A Nanobody Against a Peptidase M20 Protein: Problems in Interface Chemistry

The target is a Peptidase M20 protein from Flavobacteriales, possibly a single domain of it. The binder is a nanobody. Every structure here, and every verdict on binding, comes from computation and not from a laboratory measurement.

Target: MEIPDKLKFEYLLSLDNHIETKGIDNRKETMKKIFEITKKIADLGFGEKDIHGITTDEEVYIKYEKWRKANNV
Starting nanobody: QVQLVESGGGSVQPGESLRLSCQASGRSVDFSAMAWYRQAPGKQRELVARISSSGDTKYGDSAWGRFTISRDNTRNTVYLQMTSLNVEDTAVYYCNGKVGVEGFPGLSFAYWGRGTQVTVSS

Computed backbone of the complex, before any changes:
Amino acid sequence: MEIPDKLKFEYLLSLDNHIETKGIDNRKETMKKIFEITKKIADLGFGEKDIHGITTDEEVYIKYEKWRKANNV
Amino acid sequence: QVQLVESGGGSVQPGESLRLSCQASGRSVDFSAMAWYRQAPGKQRELVARISSSGDTKYGDSAWGRFTISRDNTRNTVYLQMTSLNVEDTAVYYCNGKVGVEGFPGLSFAYWGRGTQVTVSS
Repeated sequence: MEIPDKLKFEYLLSLDNHIETKGIDNRKETMKKIFEITKKIADLGFGEKDIHGITTDEEVYIKYEKWRKANNV
Repeated sequence: QVQLVESGGGSVQPGESLRLSCQASGRSVDFSAMAWYRQAPGKQRELVARISSSGDTKYGDSAWGRFTISRDNTRNTVYLQMTSLNVEDTAVYYCNGKVGVEGFPGLSFAYWGRGTQVTVSS
């Protein structure tokens, strides 16, 4: 069983948004989003190695870029 | 939105040289590492060369001895000098940059370029 593609994409987007966000209050909000998505993935039974693997999978990034454009995010 | 933009690709004959460049557009981002990957038709994407912010380099087997990666931190730019090119070097070359995620030690996000075509033919 794999992490659903949509959750992988939302996770990558949350990291991307956090990296690009400036200001303490705004970064606190983007960090909360990262934790929220991490919890959703963990609730499905996946561990930290599975979540970390999202960021090291080149095929996921290719699909993520297409997903971003399709959803205008 | 950070974007990586490759340039310098093209068609050359065997034995010739090319220099690829990759520059981040948009916001300034401190990449902890930058790299070149390539993908030939029908093959998996493979590492060509990587360079850290401190200048440490690593080369893939296909690039060893012929290619040199270098980095200009002041311009947020990475280069790949390719020499003694042969037909097997024909591929799309992708720029890659890794950024740490503040507040999450050990976690990084990778930015990828759209790629530039390198064609080596007689």

Residues are numbered sequentially along each chain as shown, not by an antibody scheme.

The site is mostly helical and poses a mixed chemical problem. Greasy target residues (L12, L15, I19, M31, I34, F35) want to be covered, while charged ones (D16, E20, K22, R27, E58, R68) want suitable partners. In the starting model, the binder's third loop, CDR3, covers much of the greasy surface with V99, V101, F104, L107 and F109. Its E102 pairs with target R27, and its Y111 bonds to target D16. Binder R27, in CDR1, reaches target E20. Each mutant below is compared with the template, the best design so far, and replaces it only if it is predicted to bind better.

1. Q: In CDR3, binder G103 just grazes target M31. Can you tell me whether G103L is predicted to improve or worsen binding to the target?
A: It is predicted to worsen it, by a large margin, so the template stays. The model finds no dependable placement for L103, so there are no new contacts to read. Perhaps a bulky, greasy side chain fits poorly where glycine had none.

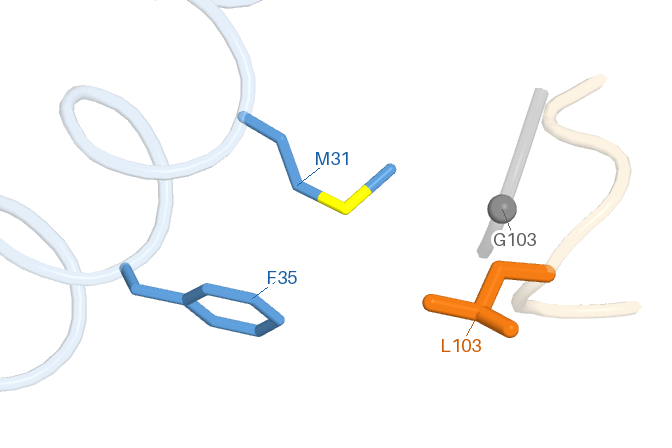
Close-up of G103L laid onto the template's pose, with the old side chain gray, the new one orange, and target residues M31 and F35 blue. Only one of the repeated predictions is pictured each time, with dashes for its possible hydrogen bonds; the description keeps to bonds found in a majority of the models.

2. Q: Binder A110, late in CDR3, makes a backbone hydrogen bond to target Y61 and packs against it. Is the predicted effect of A110P on affinity positive, negative, or null?
A: Negative, and the template stays. P110 loses both contacts with Y61 and rests on target T55 instead. Neighboring W112 picks up a backbone hydrogen bond to Y61, but that does not rescue the prediction. Proline's ring restricts the backbone, which may be why the original bond is lost.

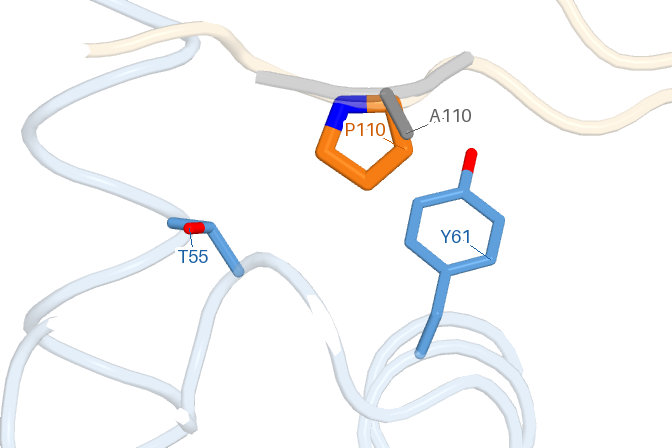
Close-up of A110P, with target residues T55 and Y61.

3. Q: A double mutant carries G106S and Y111H, both in CDR3. G106 lightly touches target H52; Y111 hydrogen-bonds to target D16 and packs against it. Is this variant predicted to be worse at binding than the template?
A: Yes, far worse, and the template stays. Neither new residue settles into a position the model trusts. Histidine is smaller than tyrosine and may cover D16 less well, but the two mutations arrive together and the blame cannot be divided.

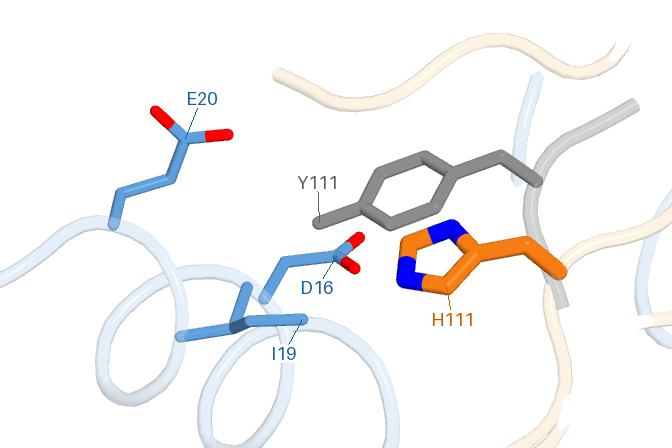
Close-up of Y111H, with target residues D16, I19 and E20.

4. Q: Another double mutant carries L107D and F109G. L107 packs on target L15, while F109 covers target L12, L15, D16, I19 and Y61. Would this variant be expected to bind the target better or worse than the template?
A: Worse than the template, which is kept. The model gives no reliable position for either D107 or G109. The likely reason is lost greasy cover: aspartate is charged and glycine has no side chain to offer. Which loss matters more is not shown.

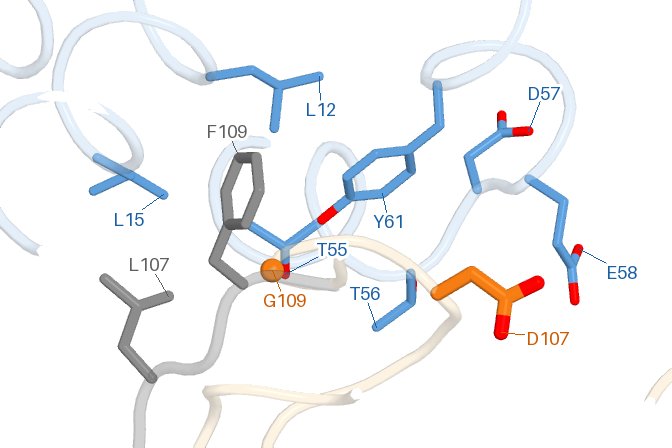
Close-up of F109G and L107D laid onto the template's pose, with target residues L12, L15, T55, T56, D57, E58 and Y61.

5. Q: Binder E102 makes a backbone hydrogen bond to target H18, and its side chain packs on target R27 and forms a salt bridge with it. Tell me plainly: is E102D predicted to help or harm the binder's binding?
A: It is predicted to help, and this mutant becomes the template. D102 keeps the bond to H18 and the salt bridge, as expected from a shorter side chain with the same charge. Yet the packing on R27 goes, as do Q1's hydrogen bond to target R68 and V101's packing on L15. The contacts therefore do not explain the gain.

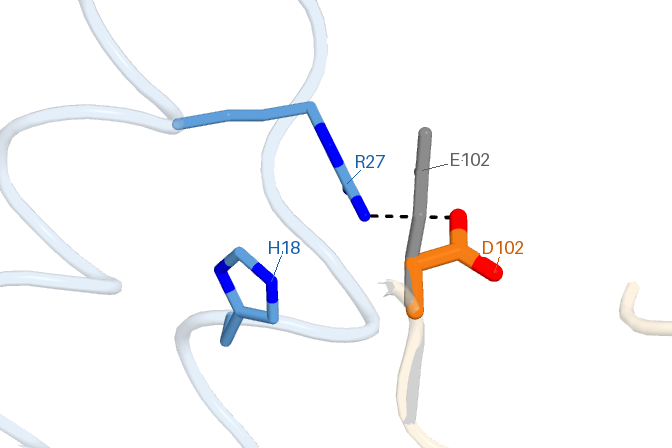
Close-up of E102D, with target residues H18 and R27.

6. Q: A triple mutant carries R27S, G106R and F109Q. Binder R27 hydrogen-bonds to the backbone of target E20 and packs on E20 and K22, with its positive charge close to that of K22. G106 has no steady contact, and F109 covers L12, L15, D16, I19 and Y61. If you can, please tell me: does the binder become less sticky toward the target, by prediction?
A: Yes, much less sticky, so the template stays. S27 still packs on E20, and R106 finds no steady partner. Q109 gains hydrogen bonds to the backbone of L12 and to D16 and Y61, but no longer packs on L12. Binder R45 shifts from target I62 to E58, and Q1 packs on R68. A polar side chain may suit this greasy patch poorly, though three mutations share the result.

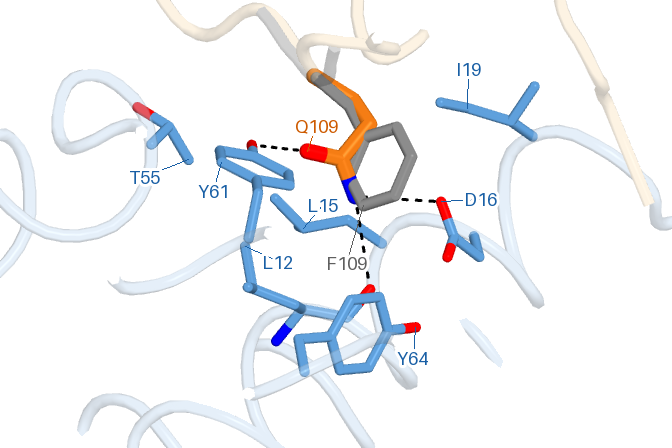
Close-up of F109Q, with target residues L12, L15, D16, I19, T55, Y61 and Y64.

7. Q: The next mutant combines V101I, D102S and A110D. V101 lightly touches target L15, H18 and I19; D102 holds H18 through its backbone and R27 through a salt bridge; A110 bonds to Y61 through its backbone and packs there. Can you tell me whether the combination is predicted to improve or worsen binding?
A: It is predicted to worsen it greatly, and the template stays. None of the three new residues has a trustworthy position. Serine carries no charge, so it cannot replace the salt bridge to R27, a plausible part of the trouble. The separate shares remain unknown.

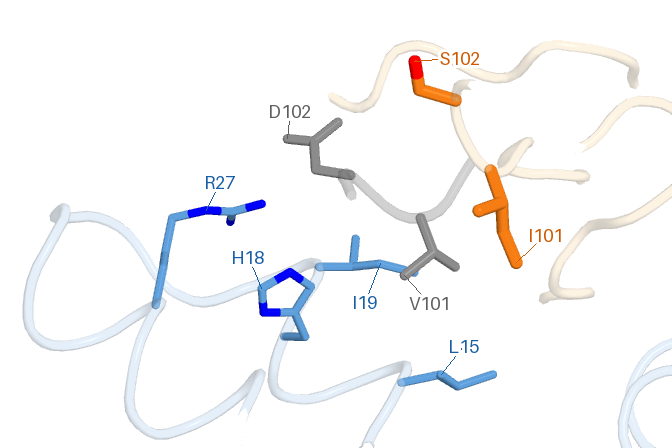
Close-up of V101I and D102S laid onto the template's pose, with target residues L15, H18, I19 and R27.

8. Q: G106R now stands alone. G106 has no steady target contact in the template. Is the predicted effect on affinity positive, negative, or null?
A: Negative, and strongly so; the template stays. R106 does find a partner, packing on target E48 and forming a salt bridge with it, and F109 adds packing on Y64. Meanwhile D102 loses its backbone bond to H18, F104 its packing on I34, and Y111 its packing on D16. The long side chain may gain its own contact at the expense of the rest of the loop.

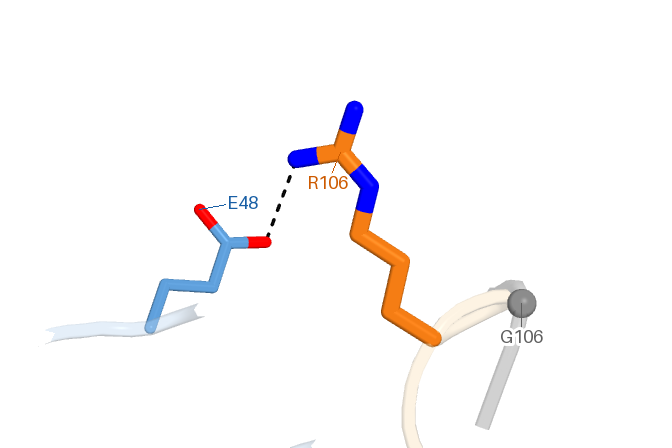
Close-up of G106R, with target residue E48.

9. Q: Binder R27 hydrogen-bonds to the backbone of target E20 and packs on E20 and K22, near K22's like charge. Is the R27L variant predicted to be worse at binding than the template?
A: Yes, far worse, so the template stays. L27 has no placement worth reading. Leucine removes the awkward positive charge, but it also cannot hydrogen-bond through its side chain, and that may be what this spot beside E20 misses.

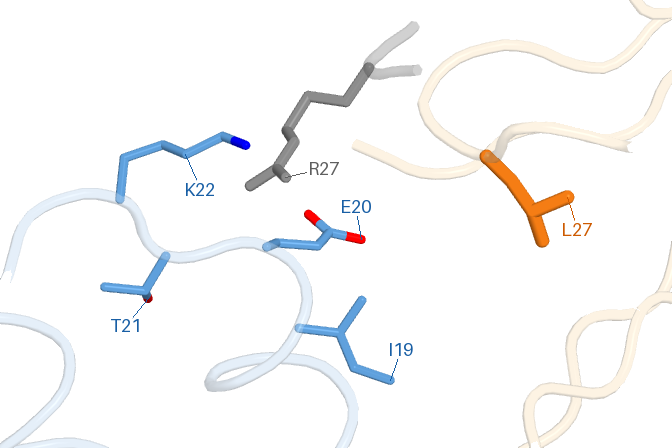
Close-up of R27L laid onto the template's pose, with target residues I19, E20, T21 and K22.

10. Q: A double mutant carries L107F and Y111L. L107 packs on target L15 and T55; Y111 hydrogen-bonds to D16 and packs on it. Would this variant be expected to bind better or worse than the template?
A: Much worse than the template, which is retained. The model commits to no position for F107 or L111. Leucine cannot make tyrosine's hydrogen bond to D16, a likely cost, but the larger ring at 107 could also contribute.

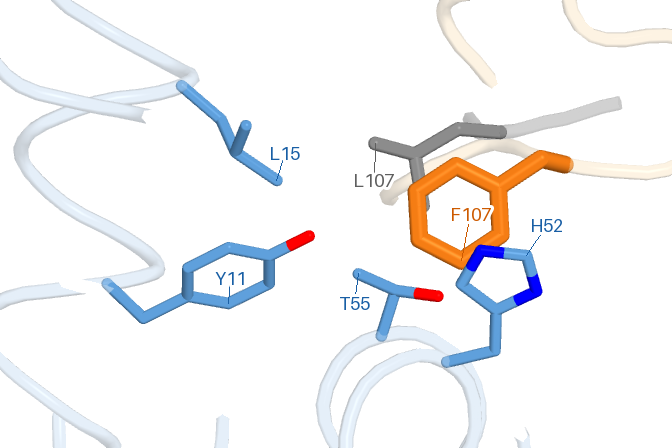
Close-up of L107F laid onto the template's pose, with target residues Y11, L15, H52 and T55.

11. Q: A triple mutant carries R27S, D102E and S108E. Binder R27 bonds to the backbone of E20 and sits near K22; D102 holds H18 and R27 of the target; S108 only grazes T55 and Y61. Tell me plainly: is this predicted to help or harm binding?
A: It is predicted to help, and this mutant becomes the template. S27 hydrogen-bonds to E20 and packs on it, E102 keeps both the backbone bond to H18 and the salt bridge, and E108 still only grazes its neighbors. Binder V29 now packs on I19. Serine may help by keeping a polar link to E20 without a positive charge near K22, but the gain belongs to the set.

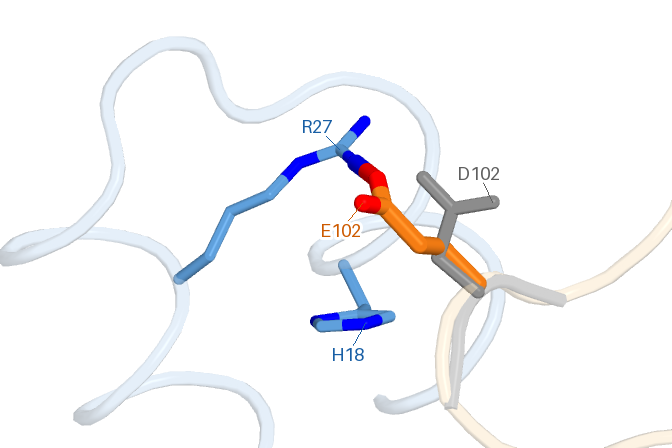
Close-up of D102E, with target residues H18 and R27.

12. Q: A double mutant carries G100K and L107V. G100 slightly touches target I19, and L107 packs on L15 and T55. If you can, please tell me: is the binder predicted to become less sticky toward the target?
A: No, it becomes stickier by prediction, and this mutant is the new template. K100 makes no steady contact. V107 keeps L15 but drops T55, while Q1's hydrogen bond to R68 and V101's packing on L15 appear. A smaller greasy side chain evidently can still cover L15, though the improvement cannot be assigned to either mutation.

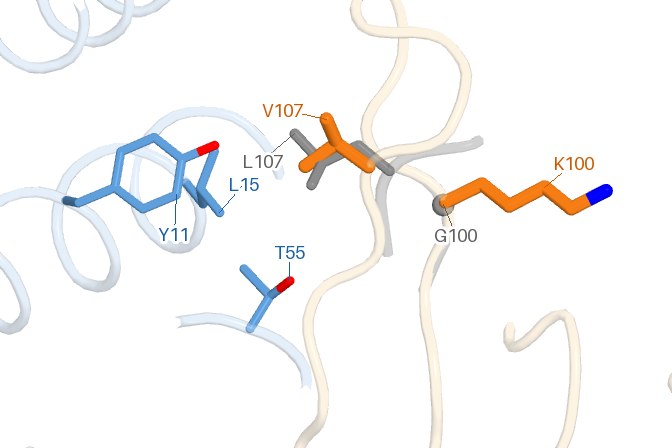
Close-up of L107V and G100K, with target residues Y11, L15 and T55.

13. Q: Binder V99 packs on target I19. Can you tell me whether V99M is predicted to improve or worsen binding?
A: It is predicted to worsen it severely, so the template stays. M99 still packs on I19, R45 gains I62, and F104 gains H18. However, S27 loses its hydrogen bond to E20 and V29 its packing on I19. Both side chains are greasy, so methionine's greater length is the likelier problem.

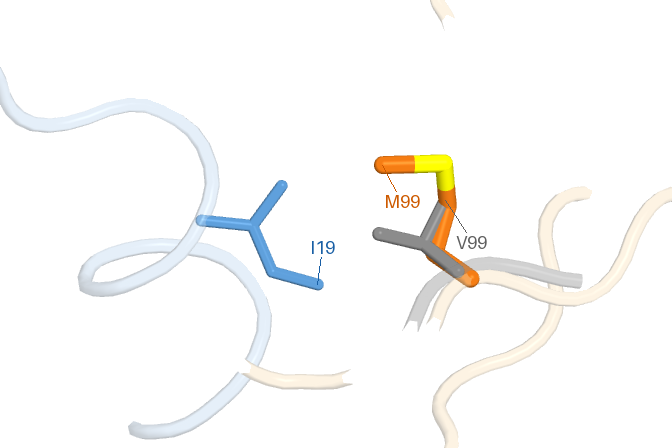
Close-up of V99M, with target residue I19.

14. Q: A CDR1 double mutant carries S27T and S28M. S27 hydrogen-bonds to target E20 and packs on it; S28 makes a backbone hydrogen bond to K22. Is the predicted effect on affinity positive, negative, or null?
A: Null, or close to it, and the template stays. T27 repeats both contacts with E20, as its shared hydroxyl group would allow. M28 has no steady contact. R45 gains packing on E58, while Q1 loses its bond to R68 and W112 its packing on E58.

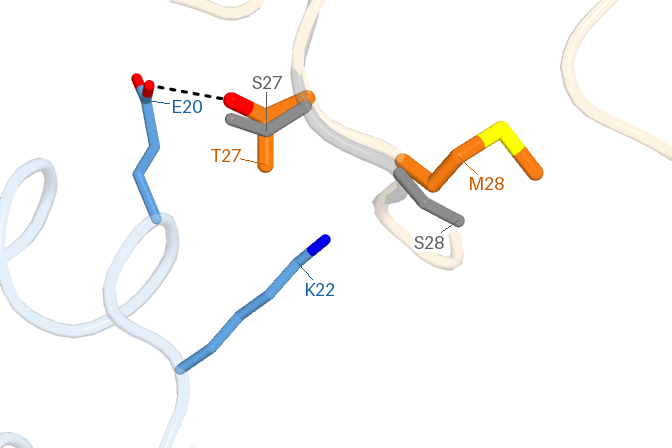
Close-up of S27T and S28M, with target residues E20 and K22.

15. Q: Binder G103 only brushes target M31. Is the G103N variant predicted to be worse at binding than the template?
A: No, they are comparable, and the template stays. N103 hydrogen-bonds to H18 and packs on M31; R45 gains E58, F104 gains H18, and Y111 gains I19. The contacts do not explain why these additions bring no predicted benefit. Since N103 is tolerated where L103 was not, polarity may matter here more than the mere presence of a side chain.

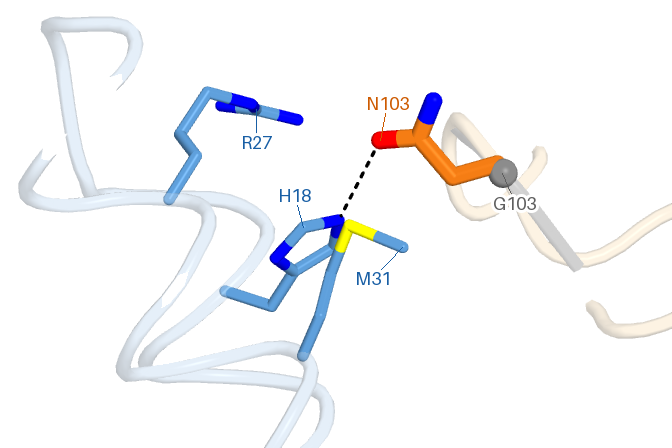
Close-up of G103N, with target residues H18, R27 and M31.

16. Q: A triple mutant carries S27R, V107L and E108S, which restores the starting sequence except for K100. S27 bonds to E20 and packs on it, V107 packs on L15, and E108 grazes T55 and Y61. Would it be expected to bind better or worse than the template?
A: Far worse than the template, which stays. R27 packs on E20 without the hydrogen bond, L107 packs on L15 and H52, and S108 makes a backbone bond to T55. R45 forms a salt bridge with E58 and packs on it, and Q1 packs on R68. Against that, V101 loses L15 and I19, and A110 loses its backbone bond to Y61. The returning positive charge near K22 may contribute, but the mutations are not separated.

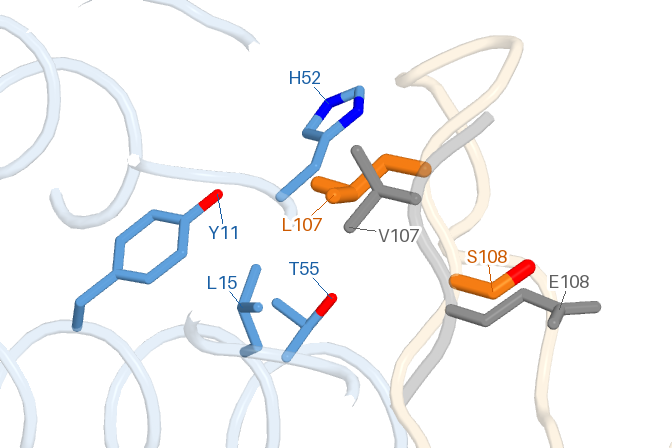
Close-up of V107L and E108S, with target residues Y11, L15, H52 and T55.

17. Q: A CDR3 triple mutant carries F104W, A110V and Y111F. F104 packs on target M31, I34 and F35; A110 bonds to Y61 through its backbone and packs there; Y111 hydrogen-bonds to D16 and packs on it. Tell me plainly: is this predicted to help or harm binding?
A: It is predicted to harm it, and the template stays. W104 loses F35, V110 keeps both contacts with Y61, and F111 moves to I19. S27's bond to E20 and V107's packing on L15 also vanish. Phenylalanine lacks the hydroxyl needed for tyrosine's bond to D16, a probable cost, though not an isolated one.

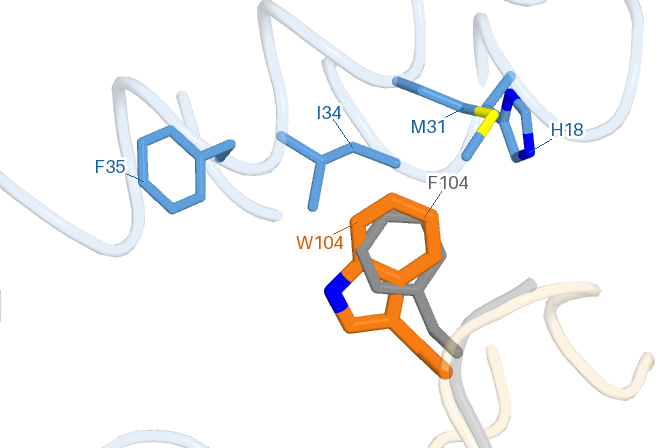
Close-up of F104W, with target residues H18, M31, I34 and F35.

The best design is therefore the mutant from problem 12. It differs from the start by R27S, G100K, L107V and S108E, with E102 back to its original identity, and is predicted to bind far better than the start.

Final nanobody: QVQLVESGGGSVQPGESLRLSCQASGSSVDFSAMAWYRQAPGKQRELVARISSSGDTKYGDSAWGRFTISRDNTRNTVYLQMTSLNVEDTAVYYCNGKVKVEGFPGVEFAYWGRGTQVTVSS

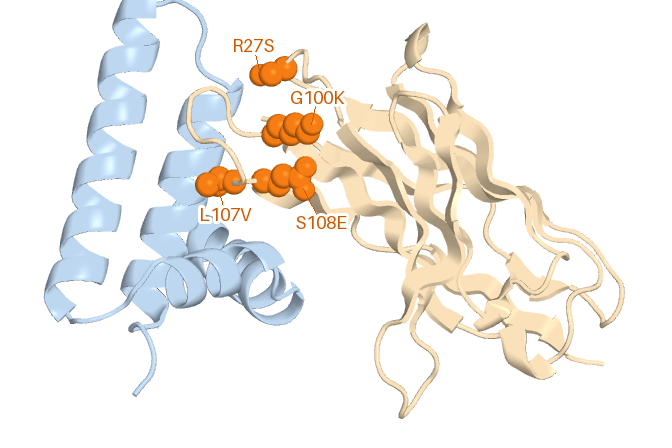
The whole final complex, with the target pale blue, the binder pale orange, and the side chains that differ from the start as orange spheres.

What does this target want from a binder? The predictions favor a greasy CDR3 surface over L12, L15, I19, M31, I34 and F35. V99 should stay compact, since methionine alone is heavily penalized. F104 and F109 supply broad aromatic cover, and every replacement tried there does worse, though always in company. At 107, valine or leucine can cover L15; aspartate and phenylalanine appear only in losing combinations.

Around that core, position 102 favors a negative charge facing target R27, and either aspartate or glutamate can provide it. Position 27 favors a small hydroxyl side chain beside E20: serine and threonine both serve, while leucine alone fares badly. Y111 is best kept for D16, since histidine, leucine and phenylalanine all arrive in weaker mutants, none tested alone. At 110, alanine keeps its link to Y61, and proline is best avoided.

Finally, glycine is the safest choice at 106, where arginine alone is strongly unfavorable despite gaining a salt bridge. At 103, asparagine is tolerated but leucine is not. The broader lesson is that a new contact counts for little if the surrounding loop loses its own. The benefits of K100 and E108 remain unproven, because neither was tested alone and neither makes a firm contact.